# Side-chain swaps in a minibinder against a bacterial death domain-containing protein

The target is a death domain-containing protein from bacteria.

Target sequence: MPAVVVANEWVETARLFGDPENVITDALRNYSIEQCQQRINQAVAQITGYKQQYHCDYKHFHRAIQIDESFLTQIEAQNPLWEEDTMEWEYWLEEQQVWLNRLGDILRR

Starting binder: GVEELKERLLEALERAAEPDSRRVFYELKGEYKAVREEAYERLDPEELREAAELYEILRQILSARRIAREAAAARQ

In silico complex, binder last:
Amino acid sequence: MPAVVVANEWVETARLFGDPENVITDALRNYSIEQCQQRINQAVAQITGYKQQYHCDYKHFHRAIQIDESFLTQIEAQNPLWEEDTMEWEYWLEEQQVWLNRLGDILRR
Amino acid sequence: GVEELKERLLEALERAAEPDSRRVFYELKGEYKAVREEAYERLDPEELREAAELYEILRQILSARRIAREAAAARQ
């Protein structure tokens, strides 16, 4: 089992607030929650940008570019990087899901 | 494994203008997703970096395919 050395100054600081082991554990939990939230927020911002740019959610967009020739023609005329956008939009949806899962795991502890 | 996939991605990048480049791209993207999924499961920093590199090559292939299509259209 891996161990991490914590400088004595931080152990003594933690002691000001309670049992050092519990204080440090709670601090890491809170930090981890905040880090997950930041990554979720980043993904949501990207996804929201694509929804606004393309006027639909990804599920509709992905299906429409495959079966709706009029939609695709309009998209290509207005969005020269639409294929790159498709890949990035999908990437951020997957990132959102990964970090939501990790946040859920932390919260269940 | 990952080095073989990287070599295939770089080869696909060189051949982005070929007629079957779209089919090859989606095939390699599927393999990339498996690598990415394992990297997230193991949380190994080196595997995560490798997955990110594969993703970047995929992005370059899409850009190269678009440029090739634009060049072909400009020839009338």

Every structure and every effect on binding described here is a computer prediction, not a measurement.

Step 1. Y40H + L58F. In the binder's second helix, Tyr40 hydrogen-bonds to the target's Glu95, touches Val98 and makes a backbone hydrogen bond to Arg102. In its third, Leu58 rests against target Met87. The variant comes out behind the starting design in the prediction. It cannot be placed reliably on the target; histidine may lack tyrosine's reach, or phenylalanine may crowd Met87.

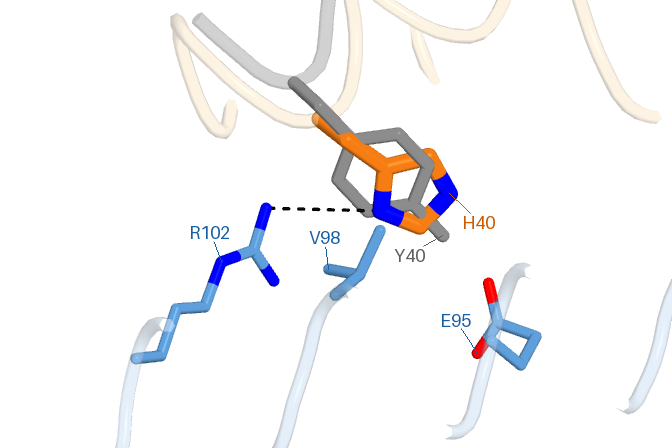
Y40H beside Glu95, Val98 and Arg102, with the old side chain gray, the new one orange and target residues blue. Only one of the repeated predictions is pictured each time, with dashes for its possible hydrogen bonds; some don't hold up in repeat predictions, and the text doesn't count them.

Step 2. L43F + Q60E. Loop residue Leu43 grazes the target's Arg102, while Gln60, in the third helix, has no lasting contact. The prediction puts this pair ahead, making it the running best. Phe43 lies against target Trp99 and Arg102, and Glu60 stays free of the target. An aromatic ring suits both indole and guanidinium neighbours, so Phe43 is the likelier contributor, though neither swap is tested alone.

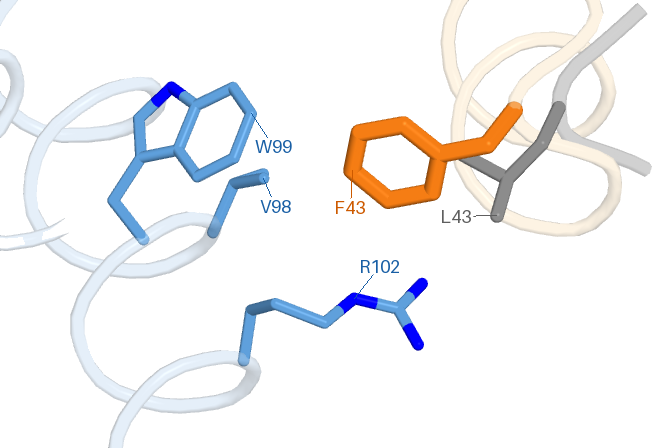
L43F with target Val98, Trp99 and Arg102.

Step 3. Y40M + R66Y. Tyr40 meets the target's Glu95 and Val98; Arg66, in the third helix, touches Leu81 and forms a salt bridge with Glu84. The result falls far behind the running best in the prediction. Met40 keeps Val98 and has a backbone hydrogen bond to Arg102, while Tyr66 contacts Pro80 and Leu81. Neither engages its former glutamate, suggesting that nonpolar contact does not repay those losses.

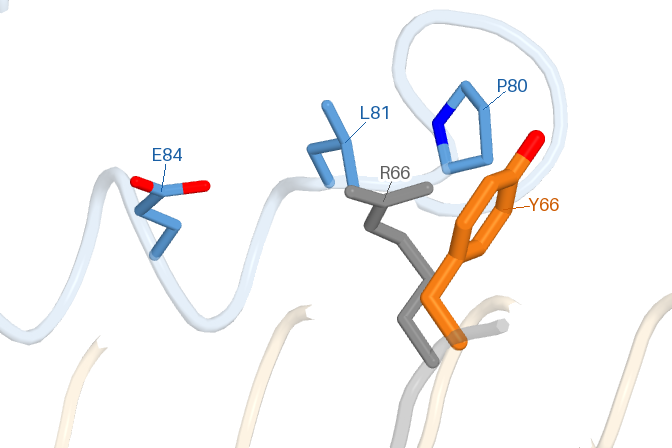
R66Y with target Pro80, Leu81 and Glu84.

Step 4. F25L + R36H. Both sit in the second helix, where Phe25 brushes the target's Met87 and Arg36 bridges Glu94 and Glu95. In the prediction, the variant trails by a wide margin. No dependable complex emerges, plausibly because a short, mostly neutral histidine cannot replace arginine between these acids.

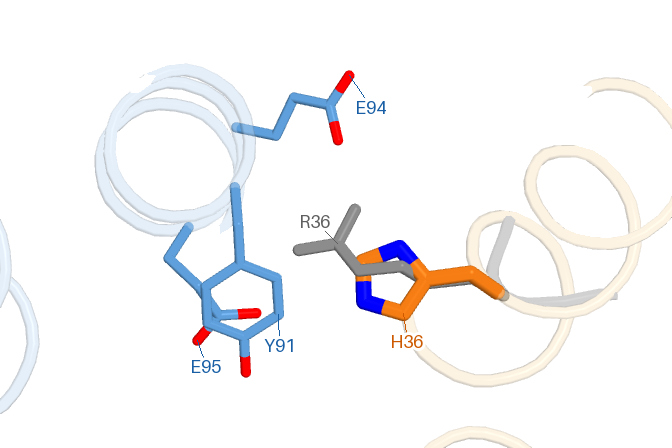
R36H overlaid on the earlier pose, with target Tyr91, Glu94 and Glu95.

Step 5. K33F + R66K. Lys33, in the second helix, pairs with the target's Glu90 and Glu94, and Arg66 meets Leu81 and Glu84. This design comes out far behind in the prediction. Its placement is uncertain. Position 66 stays positive, so the charge lost at 33 is a natural suspect, although lysine may also be a poor stand-in for arginine.

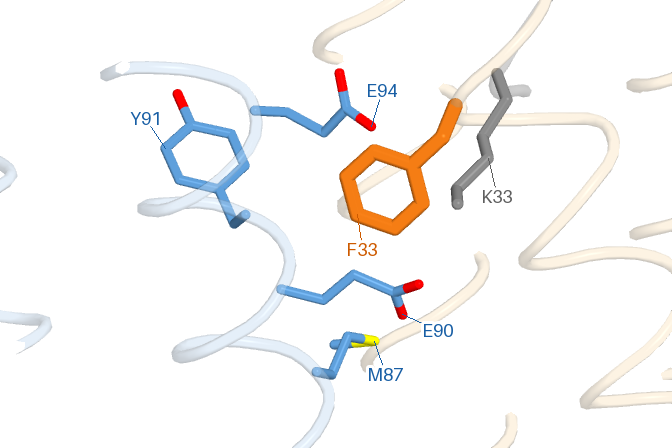
K33F with target Met87, Glu90, Tyr91 and Glu94.

Step 6. L62Y + R66N. Leu62, in the third helix, nestles among the target's Glu83, Glu84 and Met87, a turn from Arg66 and its bridge to Glu84. The prediction leaves the pair well behind. The model settles on no trustworthy arrangement; tyrosine may be too bulky here, and asparagine cannot form a salt bridge.

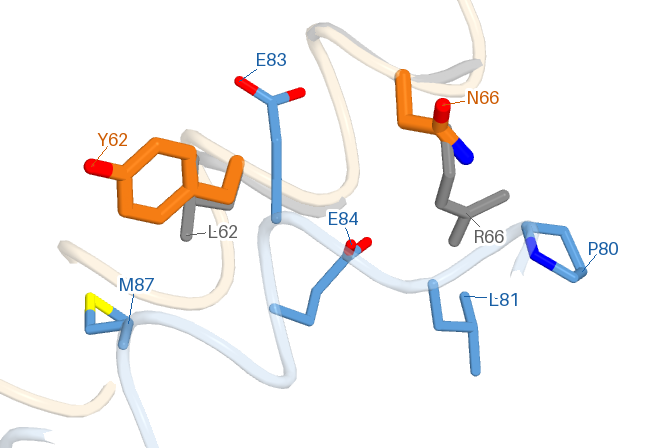
L62Y + R66N overlaid on the earlier pose, with target Pro80, Leu81, Glu83, Glu84 and Met87.

Step 7. Y32V + K33N. Tyr32 skims the target's Tyr91, next to Lys33 and its bridges to Glu90 and Glu94. Again the variant is far behind in the prediction. Val32 loses contact and Asn33 only grazes Glu90. Binder Tyr26 gains a hydrogen bond to Glu83 and Tyr40 reaches Glu94, but Tyr55 loses its hydrogen bond to Glu88 and Arg59 leaves Met87. The missing charge may unsettle the wider interface.

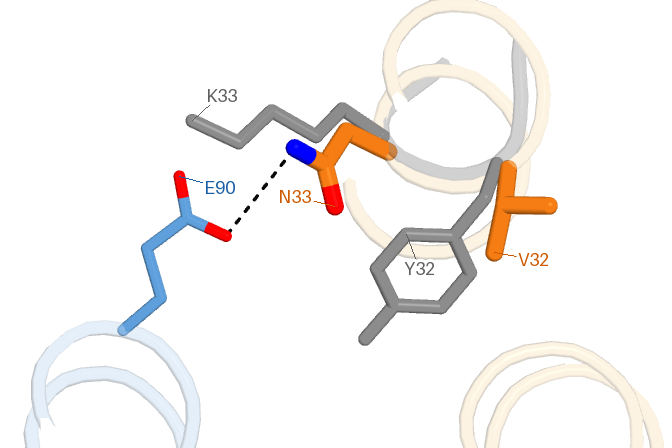
Y32V + K33N near target Glu90, with the old binder overlaid on the new pose.

Step 8. K33L + F43I. Lys33 holds the target's Glu90 and Glu94, and Phe43 covers Trp99 and Arg102. The predicted outcome is far behind the running best. No binding mode is well defined. Losing the charge, the ring or both could account for this.

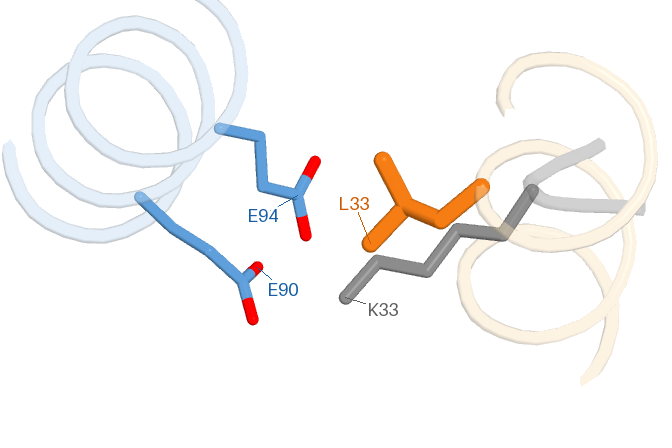
K33L overlaid on the earlier pose, with target Glu90 and Glu94.

Step 9. R36F + F43W. Arg36 pairs with the target's Glu94 and Glu95, while Phe43 adjoins Trp99 and Arg102. The variant comes out behind in the prediction. Trp43 keeps both neighbours, but Phe36 merely leans on Glu94, the binder shifts, and its Arg59 loses Met87. The vanished salt bridges are the likelier cause.

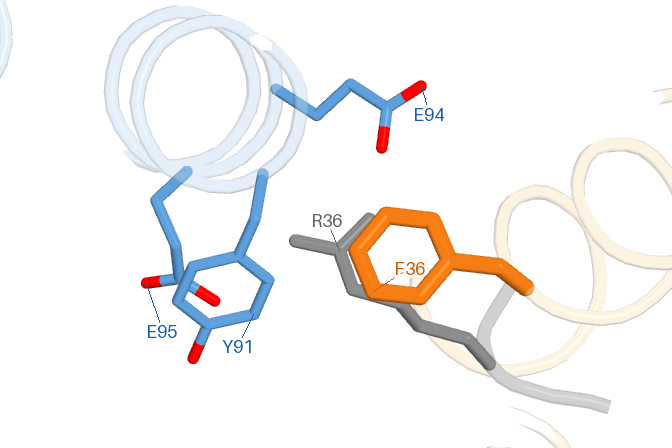
R36F with target Tyr91, Glu94 and Glu95.

Step 10. K6R + L9I. Lys6 and Leu9 lie in the binder's first helix, without persistent target contacts. The prediction places the variant ahead, and it becomes the running best. Arg6 and Ile9 also stay off the target, so the contacts do not explain the gain.

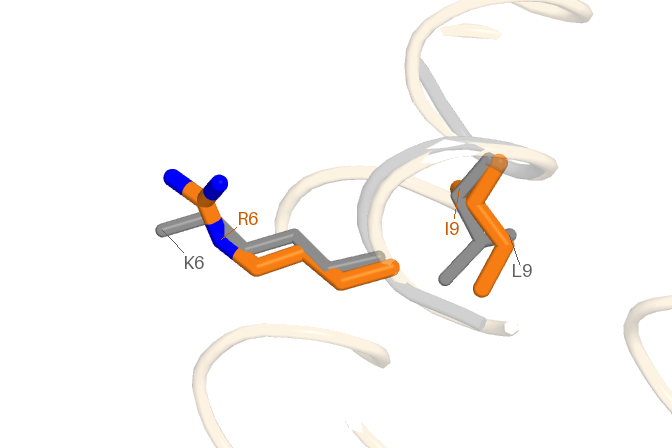
K6R + L9I, with no target residue near enough to draw.

Step 11. A17S + A34G. Neither Ala17, in a loop, nor Ala34, in the second helix, engages the target. The design comes out about level in the prediction, and the running best stands. The new residues make no contacts either; binder Arg36 stops resting against target Tyr91, apparently at little cost.

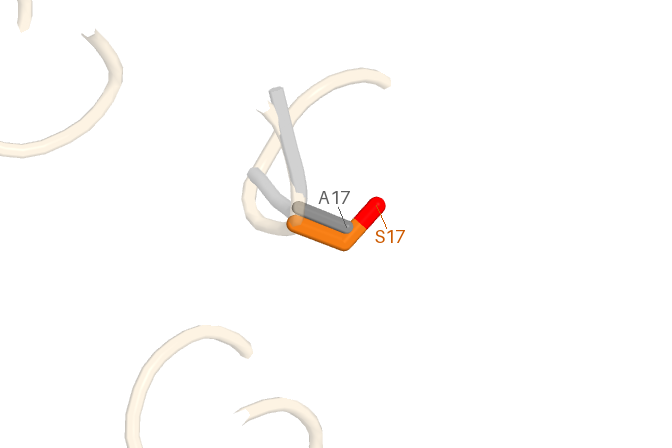
A17S, with no target residue near enough to draw.

Step 12. L58F + R66M. Leu58 touches the target's Met87, and Arg66 meets Leu81 and Glu84. These swaps land far behind in the prediction. As with Phe58 in step 1, the complex is poorly defined. The ring may crowd Met87, while methionine offers Glu84 no charge.

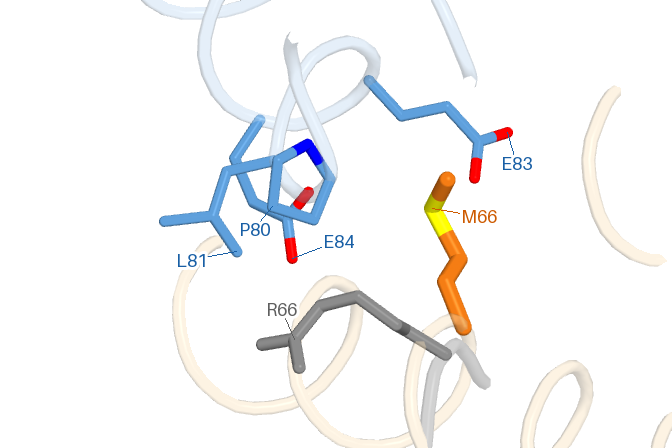
R66M overlaid on the earlier pose, with target Pro80, Leu81, Glu83 and Glu84.

Step 13. K33N + L62Q. Lys33 bridges the target's Glu90 and Glu94; Leu62 fits against Glu83, Glu84 and Met87. The prediction has this variant far behind. Asn33 falls out of contact, Gln62 only brushes Met87, Glu88 and Tyr91, and binder Arg36 comes away from Tyr91. Both charge pairing and nonpolar fit probably suffer.

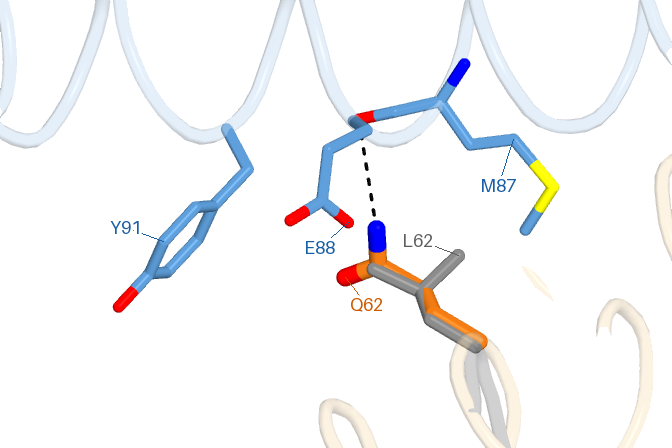
L62Q with target Met87, Glu88 and Tyr91, the old binder overlaid on the new pose.

Step 14. G1S + E47L. Gly1, at the binder's amino terminus, and Glu47, in its third helix, have no regular target partners. The pair comes out ahead in the prediction and becomes the running best. Neither new residue gains a partner, but binder Arg36 now hydrogen-bonds to the backbone of target Tyr91, while Phe43 loses Trp99. Removing a negative charge may help against this acidic target, though the contacts give no direct explanation.

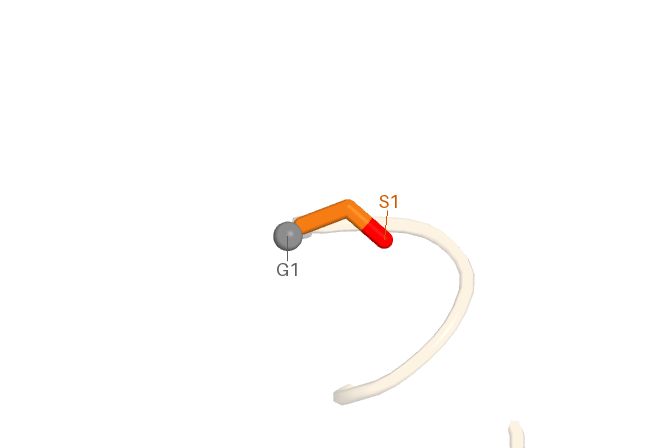
G1S, with no target residue near enough to draw.

Step 15. R36N + L58R. Arg36 bridges the target's Glu94 and Glu95, lies along Tyr91 and Glu95, and bonds to the Tyr91 backbone. Leu58 touches Met87. In the prediction, the variant drops far behind. It finds no reliable placement. Asparagine probably cannot sustain arginine's network, and a charge may sit poorly against methionine.

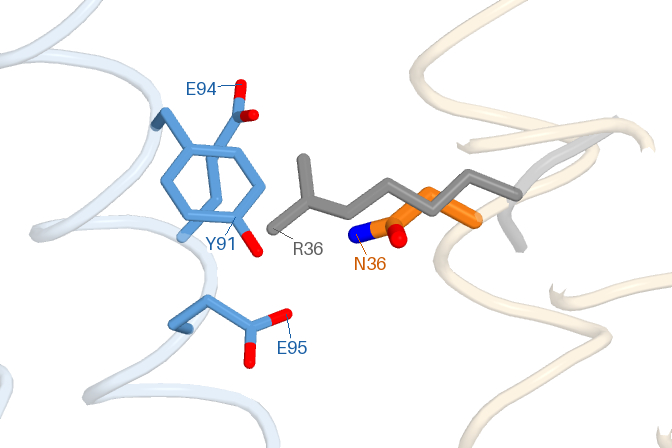
R36N overlaid on the earlier pose, with target Tyr91, Glu94 and Glu95.

Step 16. R36K + Y40R. Arg36 engages the target's Tyr91, Glu94 and Glu95. Tyr40 hydrogen-bonds to Glu95, touches Val98 and Trp99, and has its backbone bond to Arg102. The design finishes far behind in the prediction. Lys36 bridges only Glu94. Arg40 pairs with Glu95 and touches Val98 but sits near the like-charged Arg102, which binder Phe43 no longer contacts. Positive charge apparently needs the right shape and position.

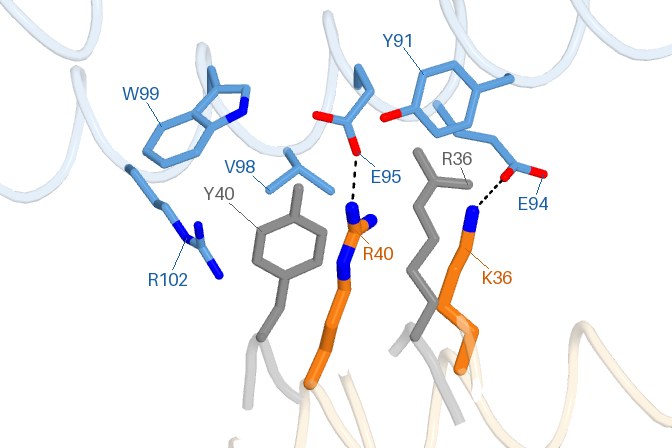
R36K + Y40R with target Tyr91, Glu94, Glu95, Val98, Trp99 and Arg102.

The overall best is the design from step 14, carrying G1S + K6R + L9I + L43F + E47L + Q60E. It comes out far ahead of the start in the prediction, with a confidently modelled interface.

Final binder: SVEELRERILEALERAAEPDSRRVFYELKGEYKAVREEAYERFDPELLREAAELYEILREILSARRIAREAAAARQ

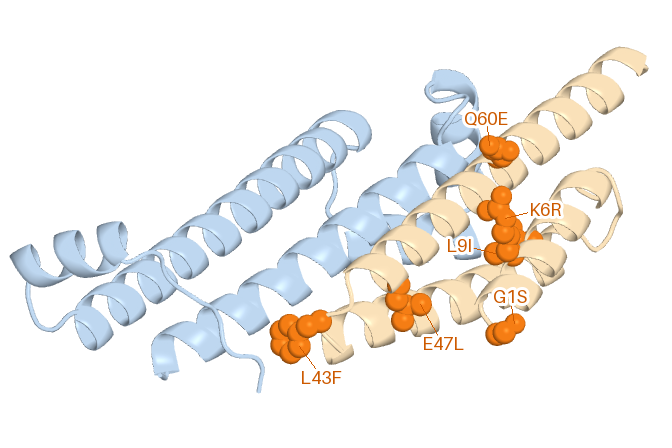
The final complex, with the target pale blue, the binder pale orange and side chains changed from the start as orange spheres.

The predictions favor long, positive binder side chains facing the target's glutamates: Lys33 for Glu90 and Glu94, Arg36 for Glu94 and Glu95, and Arg66 for Glu84. Binder Lys29, Arg59, Arg65 and Arg69 extend this pattern to Glu90, Glu88 and Glu83, though they are never varied.

Around target Met87, they favor leucines at binder positions 58 and 62, supported by Phe25 and by Tyr55, which also touches Tyr91 and hydrogen-bonds to Glu88. Near target Val98, Trp99 and Arg102, they favor aromatic rings: Tyr40, which also bonds to Glu95, and Phe43 against Arg102.

They disfavor neutralizing or shortening the basic residues, putting bulky or polar groups at 58 and 62, and bringing positive charge close to target Arg102. Because every swap comes paired with another, these preferences are inferred from recurring patterns, and some predicted gains arise from residues that do not contact the target.